# Reading an antibody interface with an IS110 family transposase

The starting design is an antibody Fv modelled against an IS110 family transposase from Corynebacterium, possibly just one domain of it.

Target sequence: MAYDFVIGMDVGKYFHHACVLDPQGRQVLSKRINQHEGSLRKIFGKFLTSDAEVLVVVDQPNNIGRLTVTVAQAIGADVRYLPGL

Starting design: VH: EVQLVESGGGVVQPGRSLRLSCAASGFTFSKYAMHWVRQAPGKGLEWVAVIRKDGTRKYYADSVKGRFTISRDNSKSTLYLQMNNLRAEDTAVYYCARNLPGRPRRGRPAEDGLDYWGQGTLVTVSS VL: QSVLTQPPSVSAAPGQKVTISCSGSSSNFANYVVSWYQQLPGTAPKLLIYDNNKRPSGIPDRFSGSKSGTSATLGITGLQTGDEADYYCGTYDYEELAYVFGGGTKLTVL

In silico complex, binder last:
């Protein structure tokens, strides 16, 4: 499945780092986001349109990443986690 | 030039089915999400459904969920609406509409909107 | 569920200015982008404004859009009799995964 935006989330206890890539792999946003539902909805919402296919990739989907996964799913993004290397 | 041409409308009895088609030309159909929007006589616009570019994601208005199916054939540049168990309140002109592509934008919401519309096809559900 | 509320009608004389409001009921409306559509009598709708305030090619600059908090506004200056139409706001509600139109505003040019 092709995506218009891929949002890489480096999740943390108090804040996250979000990196958003376009279909060519170019970075269109890099931002620190607080561990807060409203802040997550705001940043994800910038890329959610009636047209766009969005993938959110988290480095930790459970525990400290649970809020991020829950918010992304609730607003219609696909979610994948990046397995440990 | 972008063109969208709807067809398949007509008069049907309640409980029956119809399939609408929308023929697209003048753009690369497979790169655009597509919508159906309807307008009952003398009423406003009511969004019906959207289908994303690859045809796997589909969303519907609550009023048609479970009865209508949006689909697309990208090889034929054609959008479809299968309407089952039609009711009197489904009487409307049905438009197909193209979604403006969301563009990558630093720090700003992606663009959105229905930038081209067909002229519509009339569906009348009457006993 | 999002509701977009517009006045049912507005009117003004040729050459004057009119504004049409669109109020969103969703707490997330501030984060949505708004489009405006013009529907001339007997025709299909046409995109007039997108991304809150941008005009597609071919739309004259006397049509403008703005958005603030829970409200969006379409402005039309230099009114012409040919502007007599229905105007709809629209937005994608990503909470409900649905596109939504306002109820429409009928513009009469006196």
């Amino acid at each position: 499945m092709a995506y218009d935006f891929v949002i890489g989330m480096d999740v943390g206890k108090y804040f996250h780092h979000a990196c958003v890539l376009d279909p060519q792999g170019r970075q269109v946003l890099s931002k620190r986001i607080n561990q807060h539902e409203g802040s997550l909805r705001k940043i994800f919402g910038k890329f959610l349109t009636s047209d766009a296919e969005v993938l959110v990739v988290v480095d930790q989907p459970n525990n400290i990443g649970r809020l991020t996964v829950t918010v992304a799913q609730a607003i219609g993004a696909d979610v994948r986690y990046l397995p440990g290397l | 030039e972008v063109q969208l041409v709807e067809s398949g409308g007509g008069v049907v009895q309640p409980g029956r089915s119809l399939r609408l088609s929308c023929a697209a030309s003048g753009f690369t159909f497979s790169k655009y999400a597509m919508h159906w929007v309807r307008q009952a006589p003398g009423k406003g616009l009511e969004w019906v459904a959207v289908i994303r570019k690859d045809g796997t994601r589909k969303y519907y208005a609550d009023s048609v969920k479970g009865r209508f199916t949006i689909s697309r054939d990208n090889s034929k540049s054609t959008l479809y609406l299968q309407m089952n168990n039609l009711r009197a309140e489904d009487t409307a002109v049905y438009y197909c509409a193209r979604n403006l592509p969301g563009r990558p934008r630093r720090g700003r919401p992606a663009e959105d909107g229905l930038d081209y519309w067909g002229q519509g096809t009339l569906v009348t559900v009457s006993s | 569920q999002s509701v977009l509320t517009q006045p049912p009608s507005v009117s003004a004389a040729p050459g004057q200015k009119v504004t049409i409001s669109c109020s969103g009921s969703s707490s997330n409306f501030a984060n949505y982008v708004v489009s405006w559509y013009q529907q001339l009598p007997g025709t299909a709708p046409k995109l007039l404004i997108y991304d809150n305030n941008k005009r597609p090619s071919g739309i004259p600059d006397r049509f403008s859009g703005s958005k603030s908090g829970t409200s969006a506004t379409l402005g039309i200056t230099g009114l012409q009799t040919g502007d007599e139409a229905d105007y709809y706001c629209g937005t994608y509600d990503y909470e409900e995964l649905a596109y939504v139109f306002g109820g429409g505003t009928k513009l009469t040019v006196l």

All structures and outcomes here come from computation, not laboratory measurement. Numbering runs sequentially along each chain. Binder residues are marked heavy or light, and unmarked residues belong to the target.

The Fv gathers around the target's T49–A52 loop, with heavy N99 and heavy D112 hydrogen bonding to S50. Heavy R52, K53 and R57 face an acidic patch of D4, D51, E53 and D78. Light Y92 lies against T49 and S50, light Y94 meets G45, L48 and I75, and light E95 pairs with R41. Each trial is compared with the parent sequence, the best design up to that point.

## 1. What do heavy G102T/P109S and light E95D do?

Predicted affinity increases greatly, and this becomes the parent sequence. Heavy G102 offered only a backbone hydrogen bond to D51. Threonine keeps it, adds bonds to D51 and the A52 backbone, and nestles against D4 and F5. Heavy S109 settles against K46, light D95 retains the R41 salt bridge, and heavy G107 gains a backbone bond with V28. Threonine looks like the main contributor, though it is not tested alone.

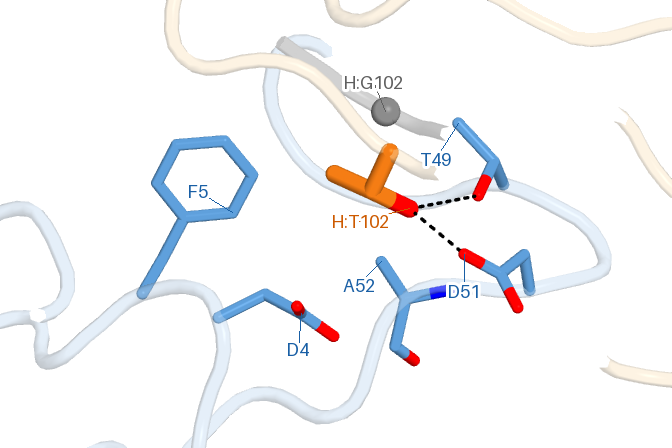
Heavy G102T near D4, F5, D51 and A52, with the old side chain gray, the new one orange and target residues blue. Throughout, dashed lines are the polar contacts of just the one model drawn; only those that persist from model to model count as bonds in the text.

## 2. How does heavy P104H with light Y94N fare?

The pair is predicted to be harmful and is dropped. Heavy H104 trades proline's contact with D22 for F5 and V28. Light N94 bonds to the G45 and L48 backbone but gives up tyrosine's packing, including against I75. Heavy R52 also loses its E53 salt bridge. The new polar bonds may not repay the lost ring.

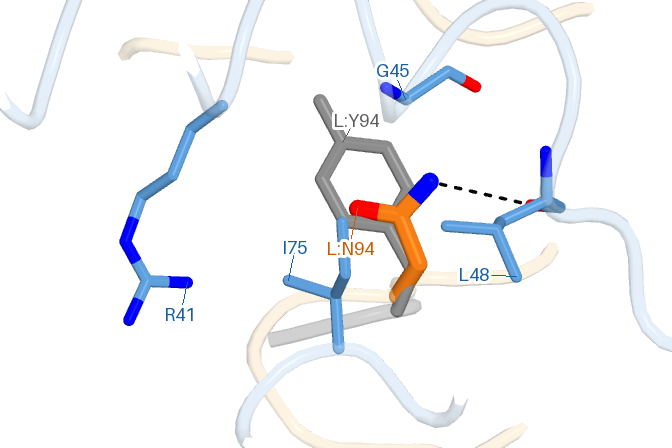
Light Y94N beside G45, L48 and I75.

## 3. What follows from heavy R52K/D54Y?

This variant is expected to be a stronger binder and becomes the parent sequence. Heavy K52 keeps arginine's bonds to the T49 and A52 backbone, while losing the S50 bond and E53 salt bridge. Heavy D54 held a negative charge near E53, whereas tyrosine rests against both E53 and A2. Heavy R57 also reaches G76 and A77. Relieved repulsion plausibly contributes.

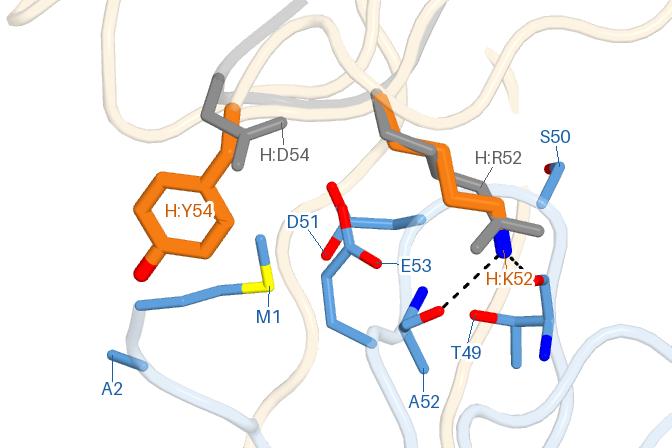
Heavy R52K/D54Y with A2, T49, A52 and E53.

## 4. Do heavy P104S and light D95G make a difference?

They are predicted to be neutral, so the parent sequence stays. Heavy S104 hydrogen bonds to D22 but loses proline's contacts with F5 and P23. Light G95 forfeits the R41 salt bridge, and heavy R57 lets go of G76 and A77. Either gains offset losses or these contacts matter little.

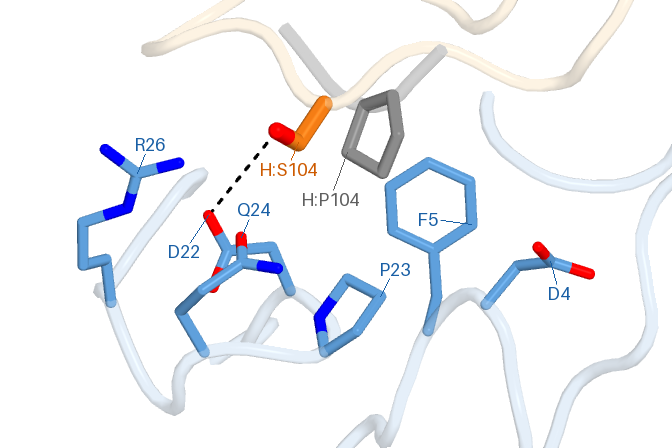
Heavy P104S near F5, D22 and P23.

## 5. What about heavy R105V/S109Y?

Predicted affinity is essentially unchanged, and neither mutation is kept. Heavy 105 only grazes V28 as either residue, and heavy Y109 leans on K46 as serine did. These positions seem tolerant of such swaps.

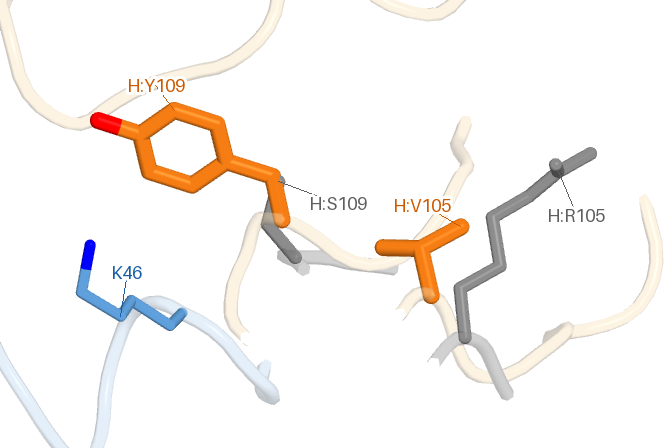
Heavy R105V/S109Y with K46.

## 6. Where do heavy K52R/T56L and light L97V lead?

They yield what is expected to be a weaker binder, which is set aside. Heavy R52 recovers its E53 salt bridge and S50 bond, heavy L56 makes fuller contact with M1, and light V97 still meets I75. However, heavy R57 loses G76 and heavy N99 loses its S50 bond. Gains at mutated positions can evidently come with losses nearby.

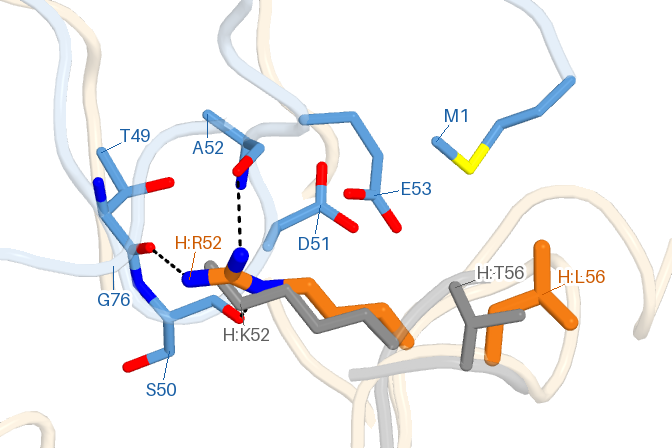
Heavy K52R/T56L around M1, T49, S50 and E53.

## 7. What happens with heavy Y32I/T102I/R108Y?

The combination is predicted to be deleterious and goes no further. Heavy 32 remains peripheral, heavy Y108 gains contact with F5 and F47, and heavy S109 slips off K46. Heavy I102 fills threonine's space but loses its hydrogen bonds to D51 and A52, suggesting that this spot rewards a hydroxyl as well as shape.

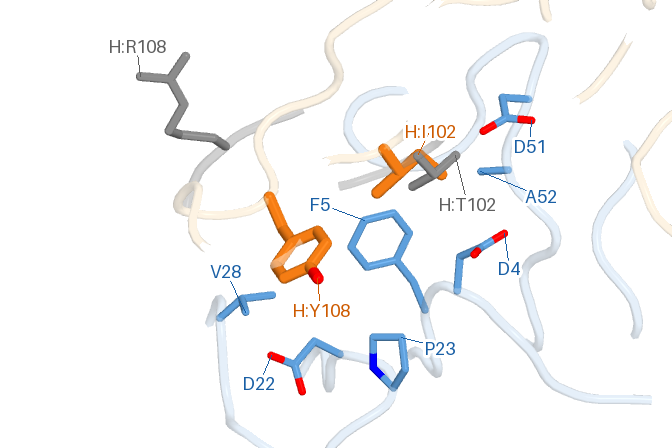
Heavy T102I/R108Y near D4, F5, D51 and A52.

## 8. How do heavy H35N and light Y94F/L97I compare?

Predicted affinity decreases sharply, so the parent sequence stands. Heavy N35 loses histidine's faint contact with S50. Light F94 keeps G45 and L48 but loses I75, which light I97 still touches. Heavy N99's S50 bond and heavy R57's hold on G76 and A77 also disappear. These modest substitutions may disturb loop positioning, but no single one can be blamed.

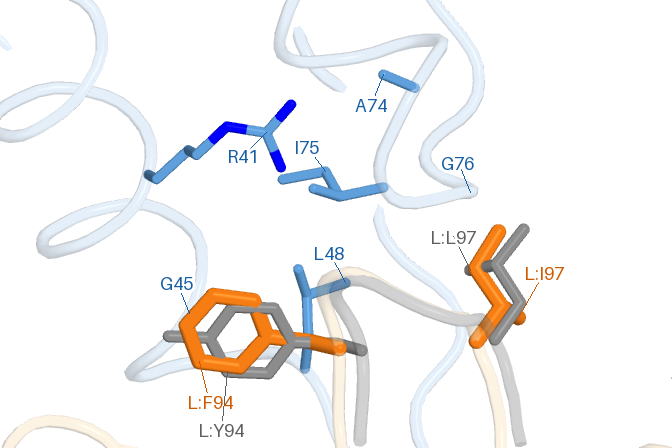
Light Y94F/L97I beside G45, L48 and I75.

## 9. What comes of heavy N99D/G107Q and light Y94N?

This set is predicted to be very harmful and is discarded. Heavy D99 keeps the S50 bond and adds one to the D51 backbone, but brings like charge near D51. Heavy Q107 loses glycine's backbone bond with V28, and heavy A110 loses its own with K46. Light N94 again trades ring packing for backbone bonding, here to L48. Repulsion and a displaced heavy loop are both plausible costs.

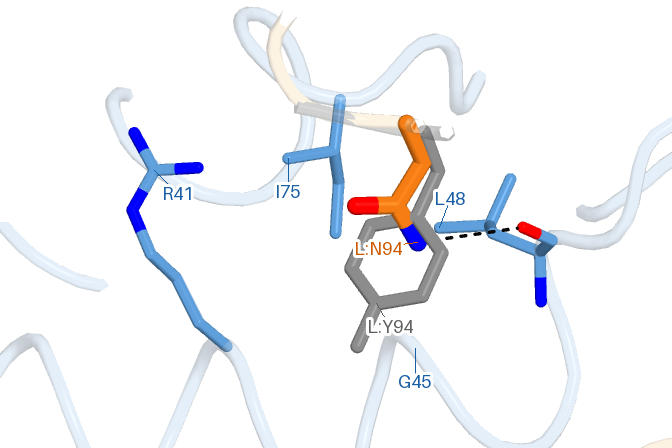
Light Y94N with G45, L48 and I75.

## 10. Does heavy P101G matter?

It is predicted to be beneficial and joins the parent sequence. Both residues merely brush D51. Elsewhere, heavy Y54 gains a bond to the A2 backbone and light Y94 loses L48. The contacts do not clearly explain the gain, though removing proline's rigid ring may let the loop settle.

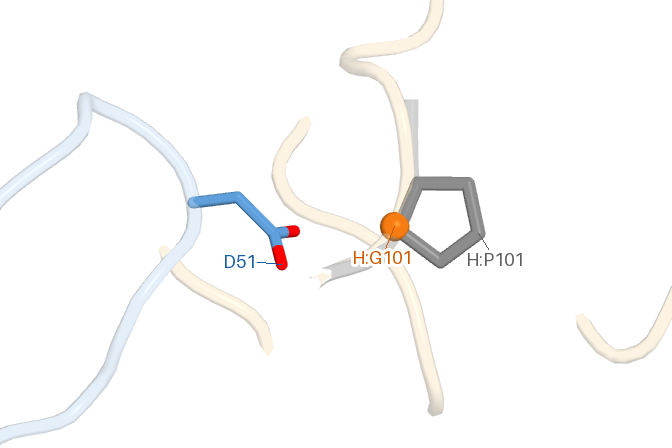
Heavy P101G next to D51.

## 11. What is the effect of heavy H35D/G101D?

A much weaker binder is expected, and the pair is dropped. No reliable binding arrangement emerges, so new contacts cannot be read. The original residues sat at the edge of S50 and D51, where added acids could be repelled by the target's acidic patch.

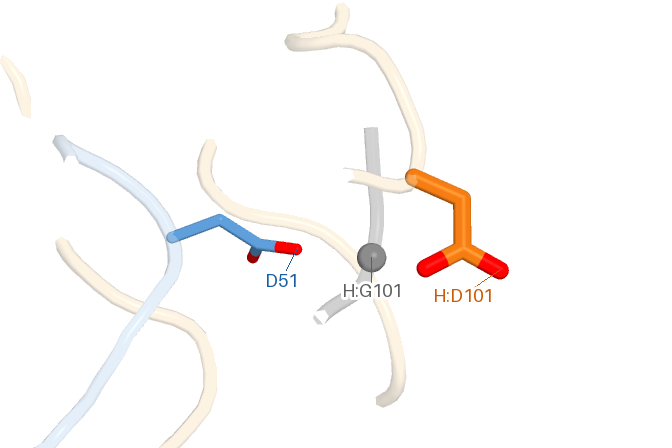
Heavy G101D next to D51.

## 12. What does light Y92R bring?

Predicted affinity decreases steeply, and tyrosine stays. Arginine still touches L48, T49 and S50 and adds bonds to the L48 and I75 backbone. Heavy R57 gains an E53 salt bridge but leaves A77, while heavy N99 loses its S50 bond. A flat aromatic ring probably fits here better than a flexible, partly buried charge.

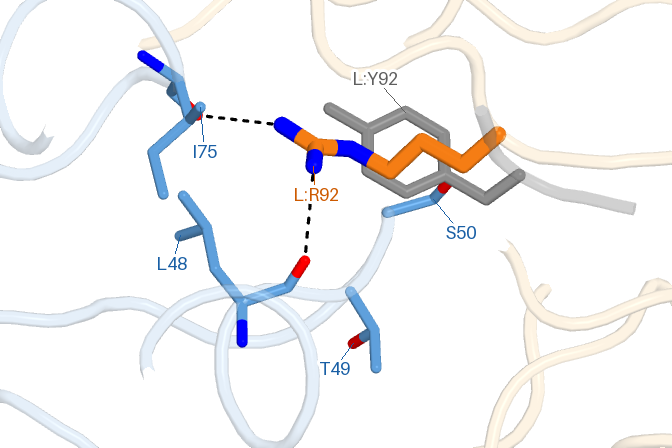
Light Y92R among L48, T49, S50 and I75.

## 13. How does the interface respond to light L97W?

The mutation is predicted to be deleterious and is not kept. Tryptophan extends leucine's I75 contact to A74 and G76 and bonds to the A74 backbone. Yet heavy Y54 loses M1 and its A2 bond, and heavy R57 loses its A77 bond. The bulky ring may nudge the target away from the heavy chain.

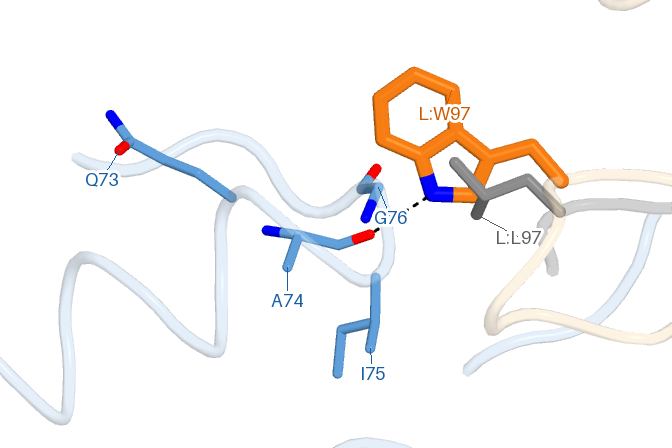
Light L97W against A74, I75 and G76.

## 14. What results from heavy D112V?

It is predicted to be strongly harmful, so aspartate remains. Heavy D112 touched T49 and hydrogen bonded to both the backbone and side chain of S50. Valine cannot accept those bonds and only skims S50. The salt bridge from heavy K53 to D51 also goes. This acid appears to anchor the target loop.

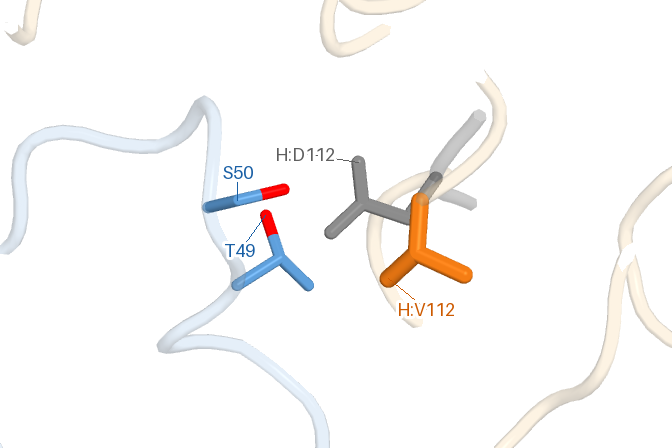
Heavy D112V beside T49 and S50.

## 15. And heavy K52T/S109D with light Y94S?

This is expected to be a far weaker binder, and the parent sequence is retained. With no dependable model of the complex, explanations are tentative. Heavy T52 is probably too short for lysine's bonds to T49 and A52, and light S94 lacks the ring that covered G45 and I75. Heavy 109 previously had only slight contact with K46.

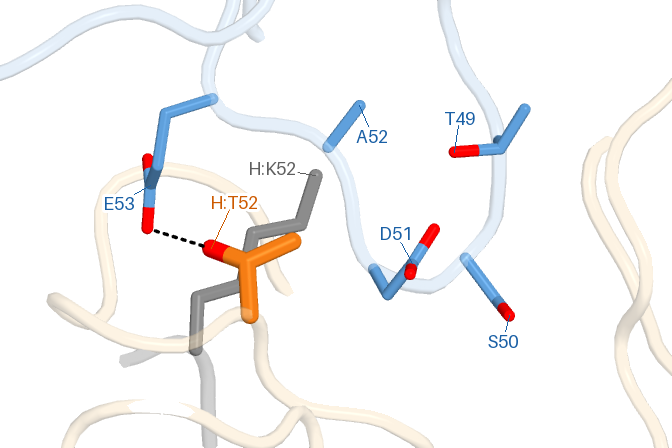
Heavy K52T with T49, S50, D51, A52 and E53.

## 16. What does heavy K53Q change?

Predicted affinity decreases drastically, and lysine stays. Heavy K53 formed salt bridges with D4 and D51 and lay against E53. The glutamine variant cannot be placed on the target with confidence, suggesting that positive charge here is central.

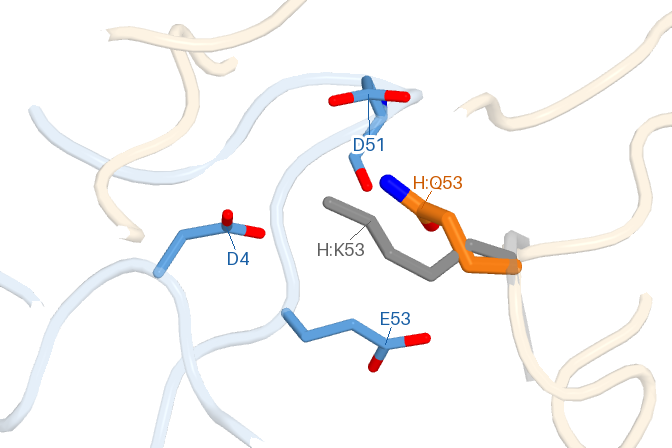
Heavy K53Q near D4, D51 and E53, with the variant laid onto the earlier design's pose.

## What this target wants from a binder

The best design comes from trial 10 and carries heavy R52K/D54Y/P101G/G102T/P109S and light E95D. It is expected to be a much stronger binder than the start, with a confidently modelled interface.

Final design: VH: EVQLVESGGGVVQPGRSLRLSCAASGFTFSKYAMHWVRQAPGKGLEWVAVIKKYGTRKYYADSVKGRFTISRDNSKSTLYLQMNNLRAEDTAVYYCARNLGTRPRRGRSAEDGLDYWGQGTLVTVSS VL: QSVLTQPPSVSAAPGQKVTISCSGSSSNFANYVVSWYQQLPGTAPKLLIYDNNKRPSGIPDRFSGSKSGTSATLGITGLQTGDEADYYCGTYDYDELAYVFGGGTKLTVL

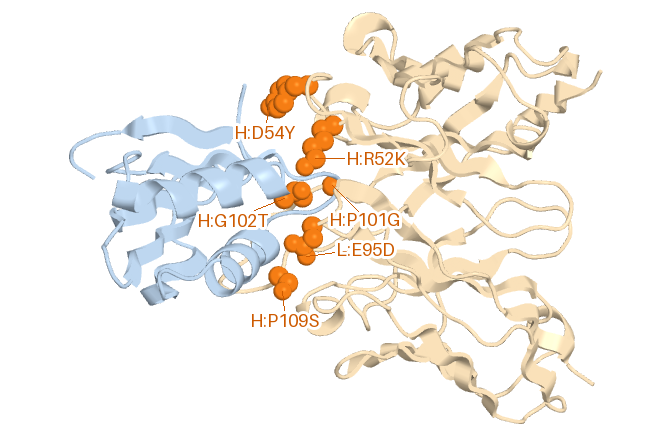
The whole final complex, with the target pale blue, the binder pale orange and side chains that differ from the start as orange spheres.

The predictions favor a close polar fit around the target's T49–A52 loop. Single mutations support lysine at heavy 53 facing D4 and D51, aspartate at heavy 112 bonding to S50, and tyrosine at light 92. They also favor glycine over proline at heavy 101 and leucine over tryptophan at light 97.

Combined mutations point less firmly to a small hydroxyl-bearing residue at heavy 102, a long basic one at heavy 52, neutral asparagine at heavy 99, and tyrosines at heavy 54 and light 94. Heavy 105 and 109 seem to allow some variation, and light 95's salt bridge may be dispensable.

The predictions disfavor new acids near D51 and E53, and extra contacts that come at the expense of the existing bonds around S50 or heavy R57's hold on G76 and A77.